Editing a helical minibinder against a TipAS domain protein

The starting design is a 64-residue minibinder that lays two helices across a largely helical target, a TipAS antibiotic-recognition domain-containing protein from Bacteroidota. All structures and binding outcomes here are computed predictions, and none comes from an assay.

Target sequence, possibly one domain of the protein: MNPDINTVKARFRDEASEIHLRAMKTFEYNTKKLDRQKDENVFQQLTARYADELKRELSQMAENLLAQYGGGTNKHLLYQDFAHQIAYYVSEWLLKVRSM

Starting binder: SLAELRAQIADLPKEASRELEAFNEAVARSKGVSEEEIDEAGKRTAERVLDRFLRRVWRLFLAA

Structure prediction before any mutation:
């Protein structure tokens, strides 16, 4: 069975939302004990590390879903949609961290 | 401020979209290029655009 492009896009959104939420909860838990005035450098290092891991997880999922789309046409357009969504989710994650 | 950071980030996807649209127009005009070549070039282009965008977001995050 060959999923259509919109089904694959929706799968990405559903899974990305879960990954995004989990990444935020894990970050909050792991930075809960930091004194932001004394530990600012550590906080920034962890933020960068977690943001990079989030981007990597979303990118891996994009590759996996692209493989499932396999025989479909216009894969470059599908990948562009994934890139837009990754940009959205990582940016929103960073904005939420900034507001903490 | 957070509001200024959010506003600056909101503008970045429009610039990224223009670069991807230019790629898509070039694909539409291309002849003799395989689907495989188009997909590989498109993936590289999208990855480059994404990485540039996120580097700018990170710089804005640090400046705020």
């Amino acid at each position: 069975m060959n999923p259509d492009i919109n089904t694959v896009k929706a799968r990405f959104r559903d899974e990305a939302s879960e990954i995004h939420l989990r990444a935020m909860k894990t970050f909050e838990y792991n930075t809960k004990k930091l004194d932001r005035q004394k530990d600012e450098n550590v906080f920034q290092q962890l933020t960068a590390r977690y943001a990079d891991e989030l981007k990597r997880e979303l990118s891996q999922m994009a590759e996996n879903l692209l493989a499932q789309y396999g025989g479909g046409t216009n894969k470059h357009l599908l990948y562009q949609d994934f890139a837009h969504q990754i940009a959205y989710y990582v940016s929103e994650w960073l904005l939420k961290v900034r507001s903490m | 401020s957070l509001a200024e950071l959010r506003a600056q980030i909101a503008d970045l996807p429009k610039e990224a979209s223009r670069e991807l649209e230019a790629f898509n127009e070039a694909v539409a005009r291309s002849k003799g290029v395989s689907e495989e070549e188009i997909d590989e070039a498109g993936k590289r282009t999208a990855e480059r655009v994404l990485d540039r965008f996120l580097r700018r977001v990170w710089r804005l995050f640090l400046a705020a």

Residues belong to the binder unless labelled as the target's. Helix 1 rests Leu5 and Ile9 on target Leu95, pairs Arg6 with target Glu92, and meets target Gln80 through Leu20 and Asn24. Helix 2 runs from target Lys75 and His76, past salt bridges with target Glu63 and Lys55, to a patch around target Leu94 covered by Trp58 and Phe61.

Each candidate is made from the running best, initially this design, and compared with it. Edits carry forward only where stated.

1. With Leu20→Arg + Asp39→Glu + Phe61→Ile, the modelled interaction gets much weaker. Arg20 leaves target Gln80 for target Leu77 and a salt bridge to target Asp81, and Asn24 loses its hydrogen bond. Glu39 bonds to the backbone of target Lys75 and His76, while the smaller Ile61 gives up target Thr47 and Val97. The new polar contacts may not repay these losses, but no single edit can be blamed.

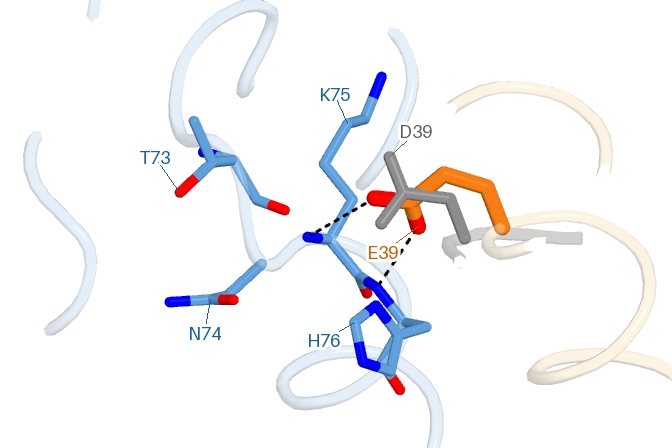
Asp39→Glu is shown beside target Lys75 and His76, with the old side chain gray, the new one orange and target residues blue. Throughout, dashed lines are the polar contacts of just the one model drawn; the text follows the consensus of the predictions, so the two can differ.

2. Leu20→Phe + Phe61→Ile is superior by the score and becomes the running best. Phe20 keeps target Gln80 and spreads onto target Ala83 and His84, while Ile61 retains target Leu94 and Arg98. The broad ring plausibly covers this helical surface better than leucine. Since candidate 1 also has Ile61, the gap between them arises at position 20, 39 or both.

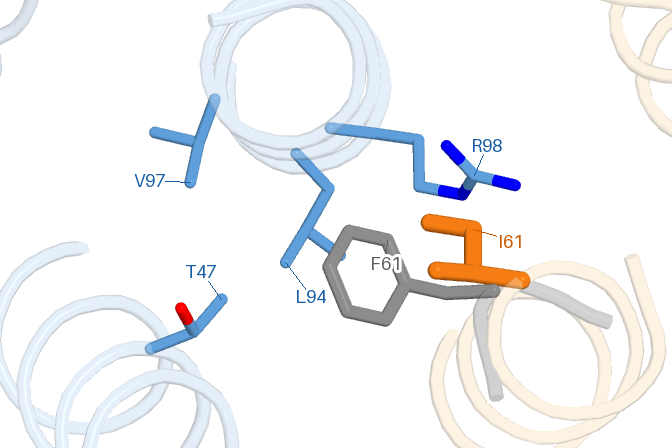
Phe61→Ile is shown with target Thr47, Leu94, Val97 and Arg98.

3. Ala16→Arg + Asp39→Asn is inferior by the score. In helix 1, Arg16 hydrogen-bonds to target His84, which alanine only grazes, and Asn39 stays against target Lys75. Glu35 loses its bond to the backbone of target Asn74, but the contacts do not clearly explain the decline.

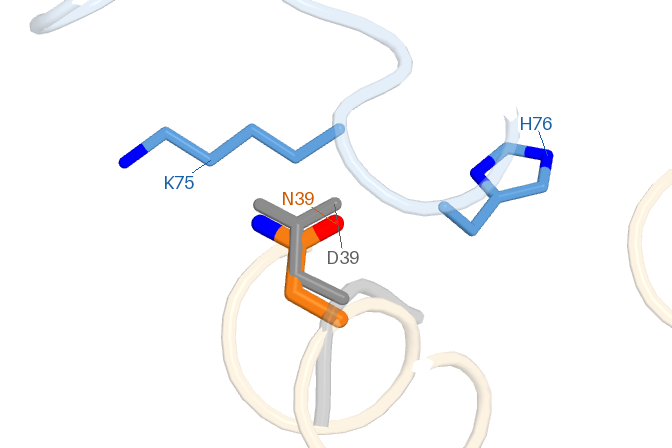
Asp39→Asn appears beside target Lys75 and His76.

4. Phe20→Leu + Glu35→Asp + Gly42→Leu makes the modelled interaction far weaker. Leu20 surrenders target Ala83 and His84, and the shorter Asp35 loses target Asn74. Leu42 presses against target His76 and Tyr79, while Phe23, Ile38 and Ala46 lose their contacts there, suggesting that its bulk crowds them away.

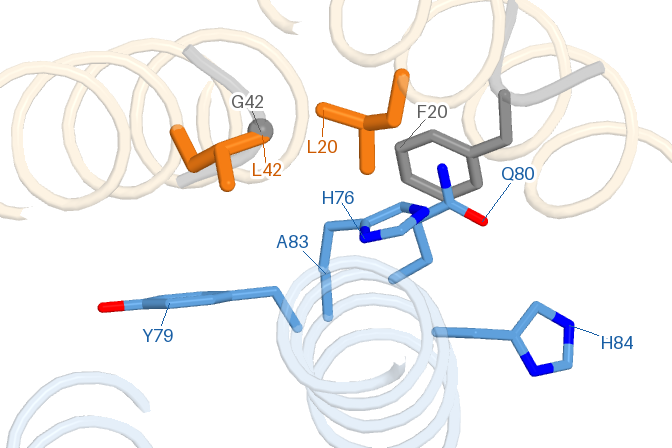
Phe20→Leu + Gly42→Leu is drawn with target His76, Tyr79, Gln80, Ala83 and His84.

5. The candidate Asn24→Gln + Glu35→Val is inferior by the score. Gln24 preserves the hydrogen bond to target Gln80. Valine's side chain cannot replace the bond from Glu35 to the backbone of target Asn74, a possible cause of the drop.

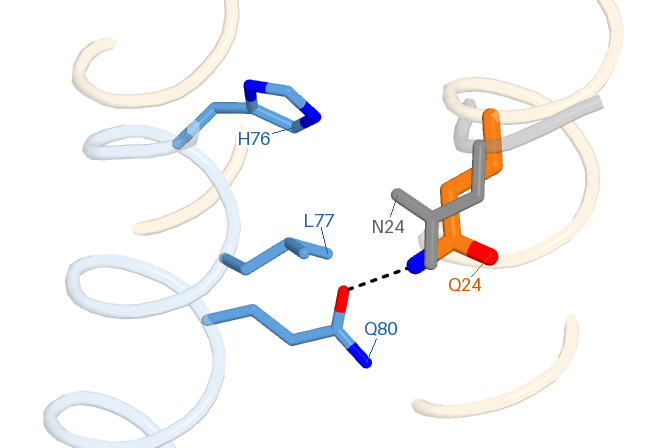
Asn24→Gln appears with target His76, Leu77 and Gln80.

6. With Pro13→Lys + Ala16→Arg + Asp39→Asn, the modelled interaction gets stronger, and all three edits join the running best. Arg16 bonds to target His84 and also lies against target Ala87, while Asn39 gains a bond to the backbone of target His76. Only Pro13→Lys separates this from candidate 3, yet Lys13 makes no lasting target contact. Proline disrupts helical hydrogen bonding, so its removal probably lets helix 1 seat better.

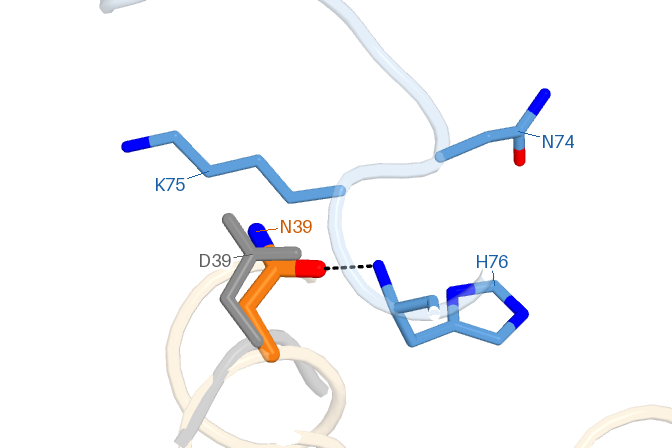
Asp39→Asn is shown with target Asn74, Lys75 and His76.

7. Ser17→Pro + Phe53→Tyr + Ile61→Leu proves inferior by the score. Tyr53 adds a hydrogen bond to target Ser91, and Leu61 keeps isoleucine's partners. However, Arg16 loses target His84 and Ala87, perhaps because the neighbouring proline distorts helix 1.

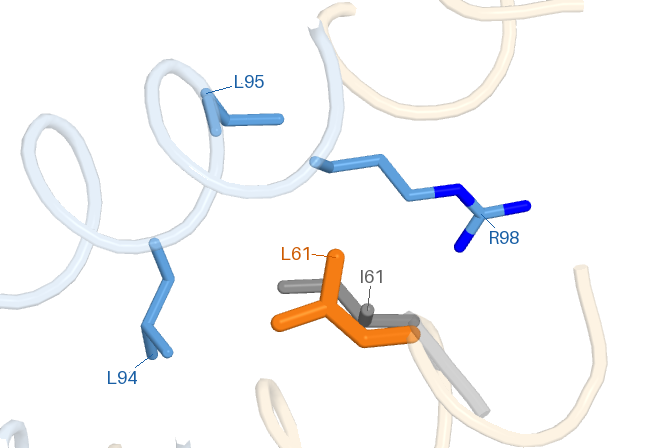
Ile61→Leu is drawn with target Leu94, Leu95 and Arg98.

8. Asn39→Glu + Lys43→Arg leaves the score about level. Glu39 trades the bond to the backbone of target His76 for a salt bridge with target Lys75. Arg43 keeps the bridge to target Glu63 and adds a hydrogen bond to target Tyr79. Either polar arrangement seems acceptable.

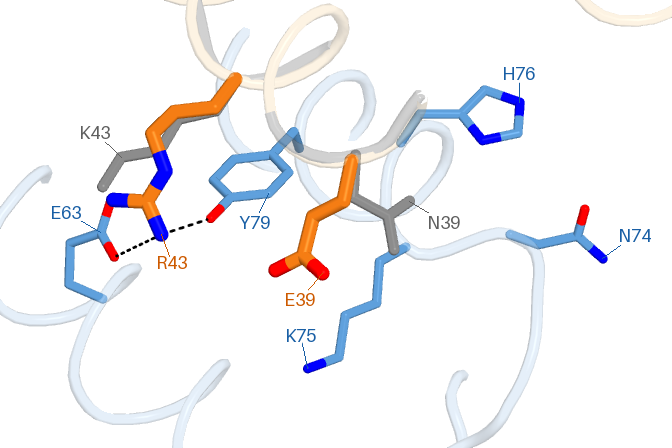
Asn39→Glu + Lys43→Arg appears with target Glu63, Lys75, His76 and Tyr79.

9. After Ser17→Ala + Ile38→Leu, the modelled interaction is essentially unchanged. Position 17 still only brushes target His84, and Leu38 takes over the packing against target His76. These conservative edits are tolerated although Asn39 loses its bond to the target backbone.

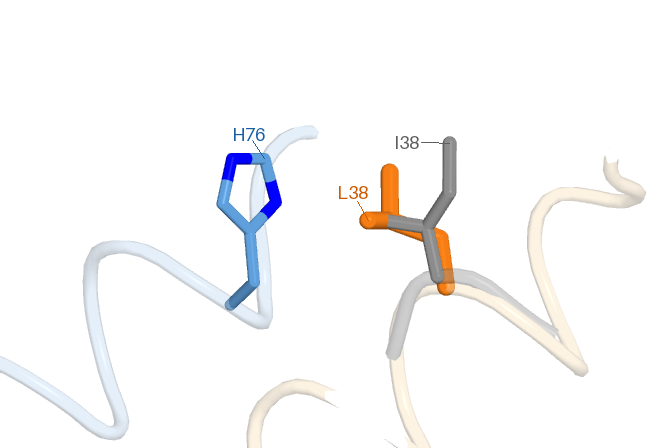
Ile38→Leu is shown beside target His76.

10. Leu5→Thr + Phe23→Ile + Trp58→Arg weakens the modelled interaction. Thr5 largely withdraws from target Leu95 and Arg98, and Ile23 leaves target His76. Arg58 gains a salt bridge to target Asp52 but abandons target Gln44, Thr47 and Leu94. Lost nonpolar packing probably outweighs the new charge pair, though each edit's share is unknown.

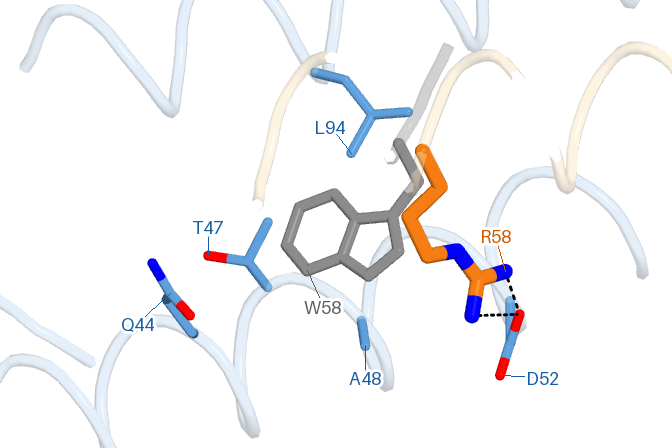
Trp58→Arg is drawn with target Gln44, Thr47, Ala48, Asp52 and Leu94.

11. Arg6→Lys + Leu54→Tyr is inferior by the score. Despite keeping the charge, the shorter Lys6 holds neither target Glu92 nor target Leu95. Tyr54 retains target Lys55 and Val90, reaches target Ala51 and hydrogen-bonds to target Asp52. The lost arginine contacts are the more visible cost, but the larger ring may also contribute.

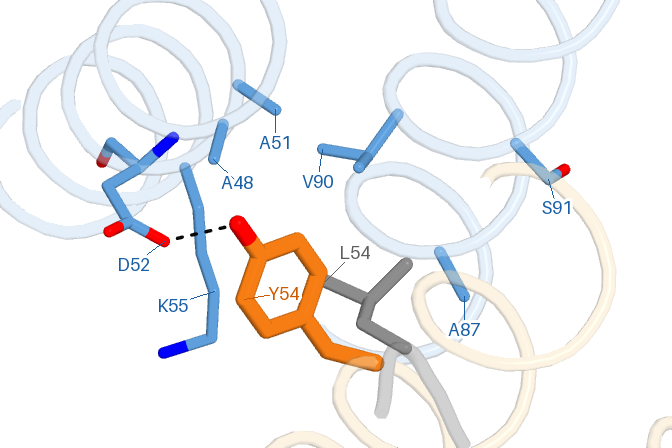
Leu54→Tyr appears with target Ala51, Asp52, Lys55 and Val90.

12. With Arg16→Ala + Lys31→Pro + Glu35→Pro, the score hardly moves. Ala16 loses target His84 and Ala87, suggesting that arginine is dispensable here. Pro31 lies in the loop without a lasting target contact, and Pro35 touches target Thr73 as glutamate does. Proline is usually easier to accommodate in a loop or near a helix's start.

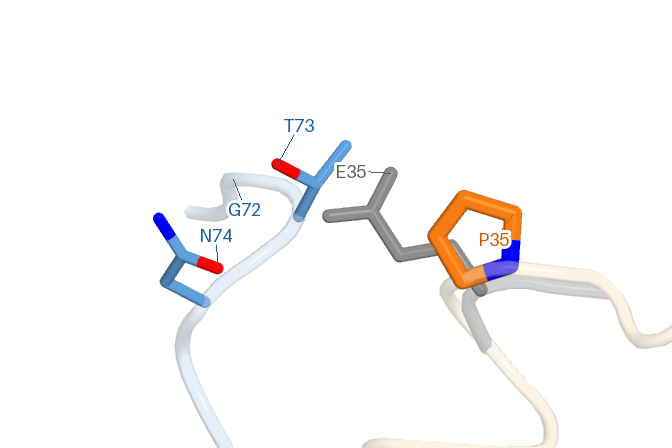
Glu35→Pro is shown with target Gly72, Thr73 and Asn74.

13. Leu2→Tyr + Arg16→Met + Phe20→Met roughly matches the running best by the score. Position 2 remains peripheral. Met16 preserves arginine's packing without its hydrogen bond, and Met20 holds target Gln80 and His84 while losing target Ala83. Long, flexible nonpolar side chains appear adequate on this surface.

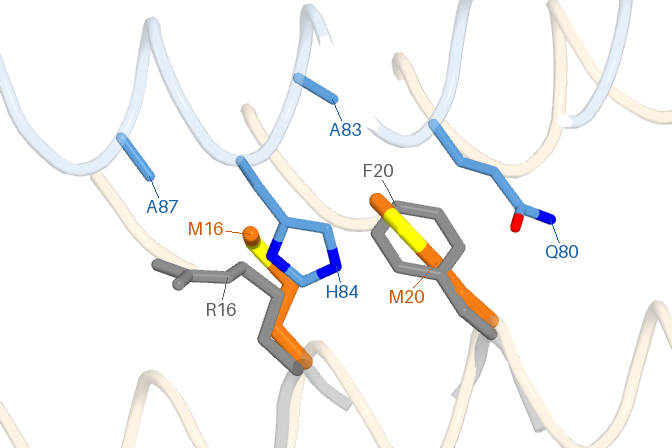
Arg16→Met + Phe20→Met is drawn with target Gln80, Ala83, His84 and Ala87.

14. Under Leu5→Lys + Ala46→Ile, the modelled interaction gets weaker. Lys5 lets go of target Leu95 and Arg98, whose positive charge may repel it. Ile46 extends from target Tyr79 to target Gln80. As in candidate 10, lost packing at position 5 is a plausible but unisolated cause.

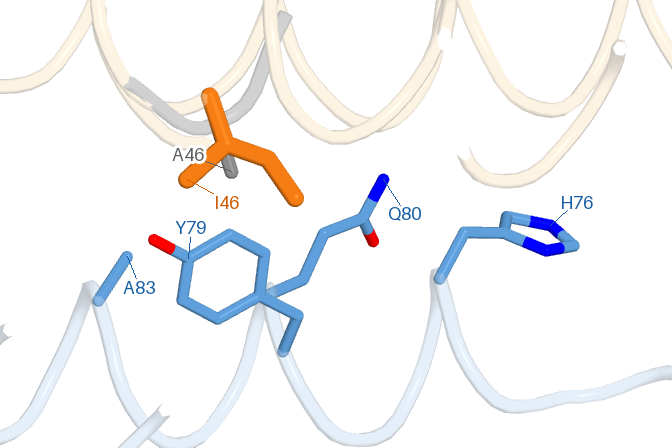
Ala46→Ile appears with target His76, Tyr79, Gln80 and Ala83.

15. Glu35→Phe + Leu54→Asn is far inferior by the score. Phe35 maintains contact with target Thr73, whereas Asn54 scarcely reaches target Lys55 and Val90, against which leucine rests. A short polar group on this hydrophobic face of helix 2 is the likelier cause.

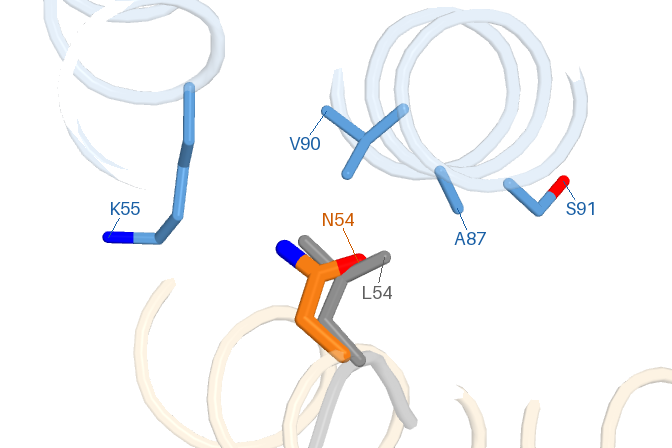
Leu54→Asn is shown with target Lys55, Ala87, Val90 and Ser91.

16. Arg16→Met + Val57→Leu leaves the modelled interaction much the same. Met16 drops the hydrogen bond but covers target Ala83, His84 and Ala87. Leu57 meets target Val90, Ser91 and Leu94, where valine makes little contact. Extra packing here brings no evident net gain.

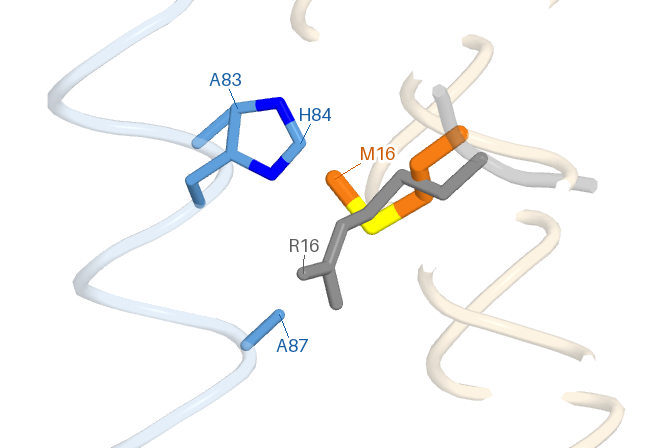
Arg16→Met is drawn with target Ala83, His84 and Ala87.

17. Leu5→Tyr + Leu50→Gln comes out inferior by the score. Tyr5 keeps target Leu95 but loses target Arg98. Gln50 stays on target Ile86 and shifts from target Ala87 to target Ala83, bonding to its backbone. That bond may not repay the cost of placing an amide among nonpolar side chains.

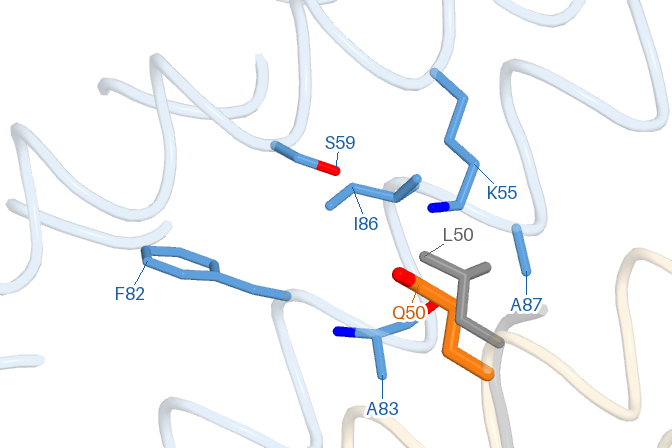
Leu50→Gln appears with target Ala83, Ile86 and Ala87.

The overall best is candidate 6, which carries Pro13→Lys + Ala16→Arg + Leu20→Phe + Asp39→Asn + Phe61→Ile. It is far superior to the start by the score, and its interface is predicted with confidence.

Final binder: SLAELRAQIADLKKERSREFEAFNEAVARSKGVSEEEINEAGKRTAERVLDRFLRRVWRLILAA

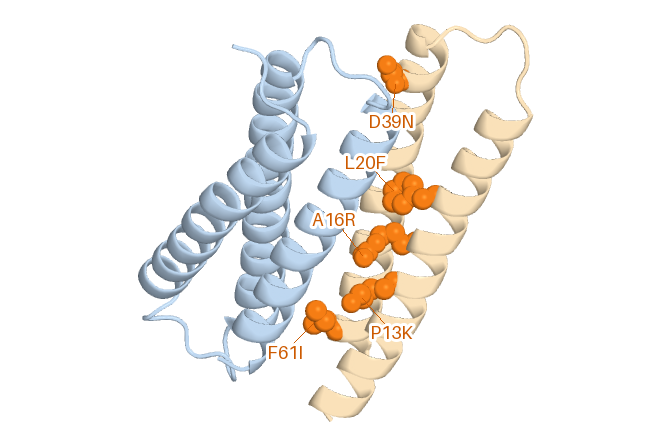
The final complex shows the target in pale blue, the binder in pale orange and side chains changed from the start as orange spheres.

Against this target, the predictions favor nonpolar coverage: leucine at 5 against target Leu95 and Arg98, leucines at 50 and 54 along target Ile86, Ala87 and Val90, and Trp58 with Ile61 around target Leu94. At position 20 they favor a side chain reaching from target Gln80 to target His84, such as phenylalanine or methionine. Arginine at 6 and a positive charge at 43 complement target Glu92 and Glu63, respectively. Positions 16 and 39 tolerate more variety. Because the edits come in groups, most of these preferences are inferences.

The predictions also favor keeping proline out of the middle of helix 1, with the clearest evidence at position 13. They suggest avoiding bulk at position 42, and avoiding the exchange of hydrophobic packing for polar or charged side chains, even when a new hydrogen bond or salt bridge forms.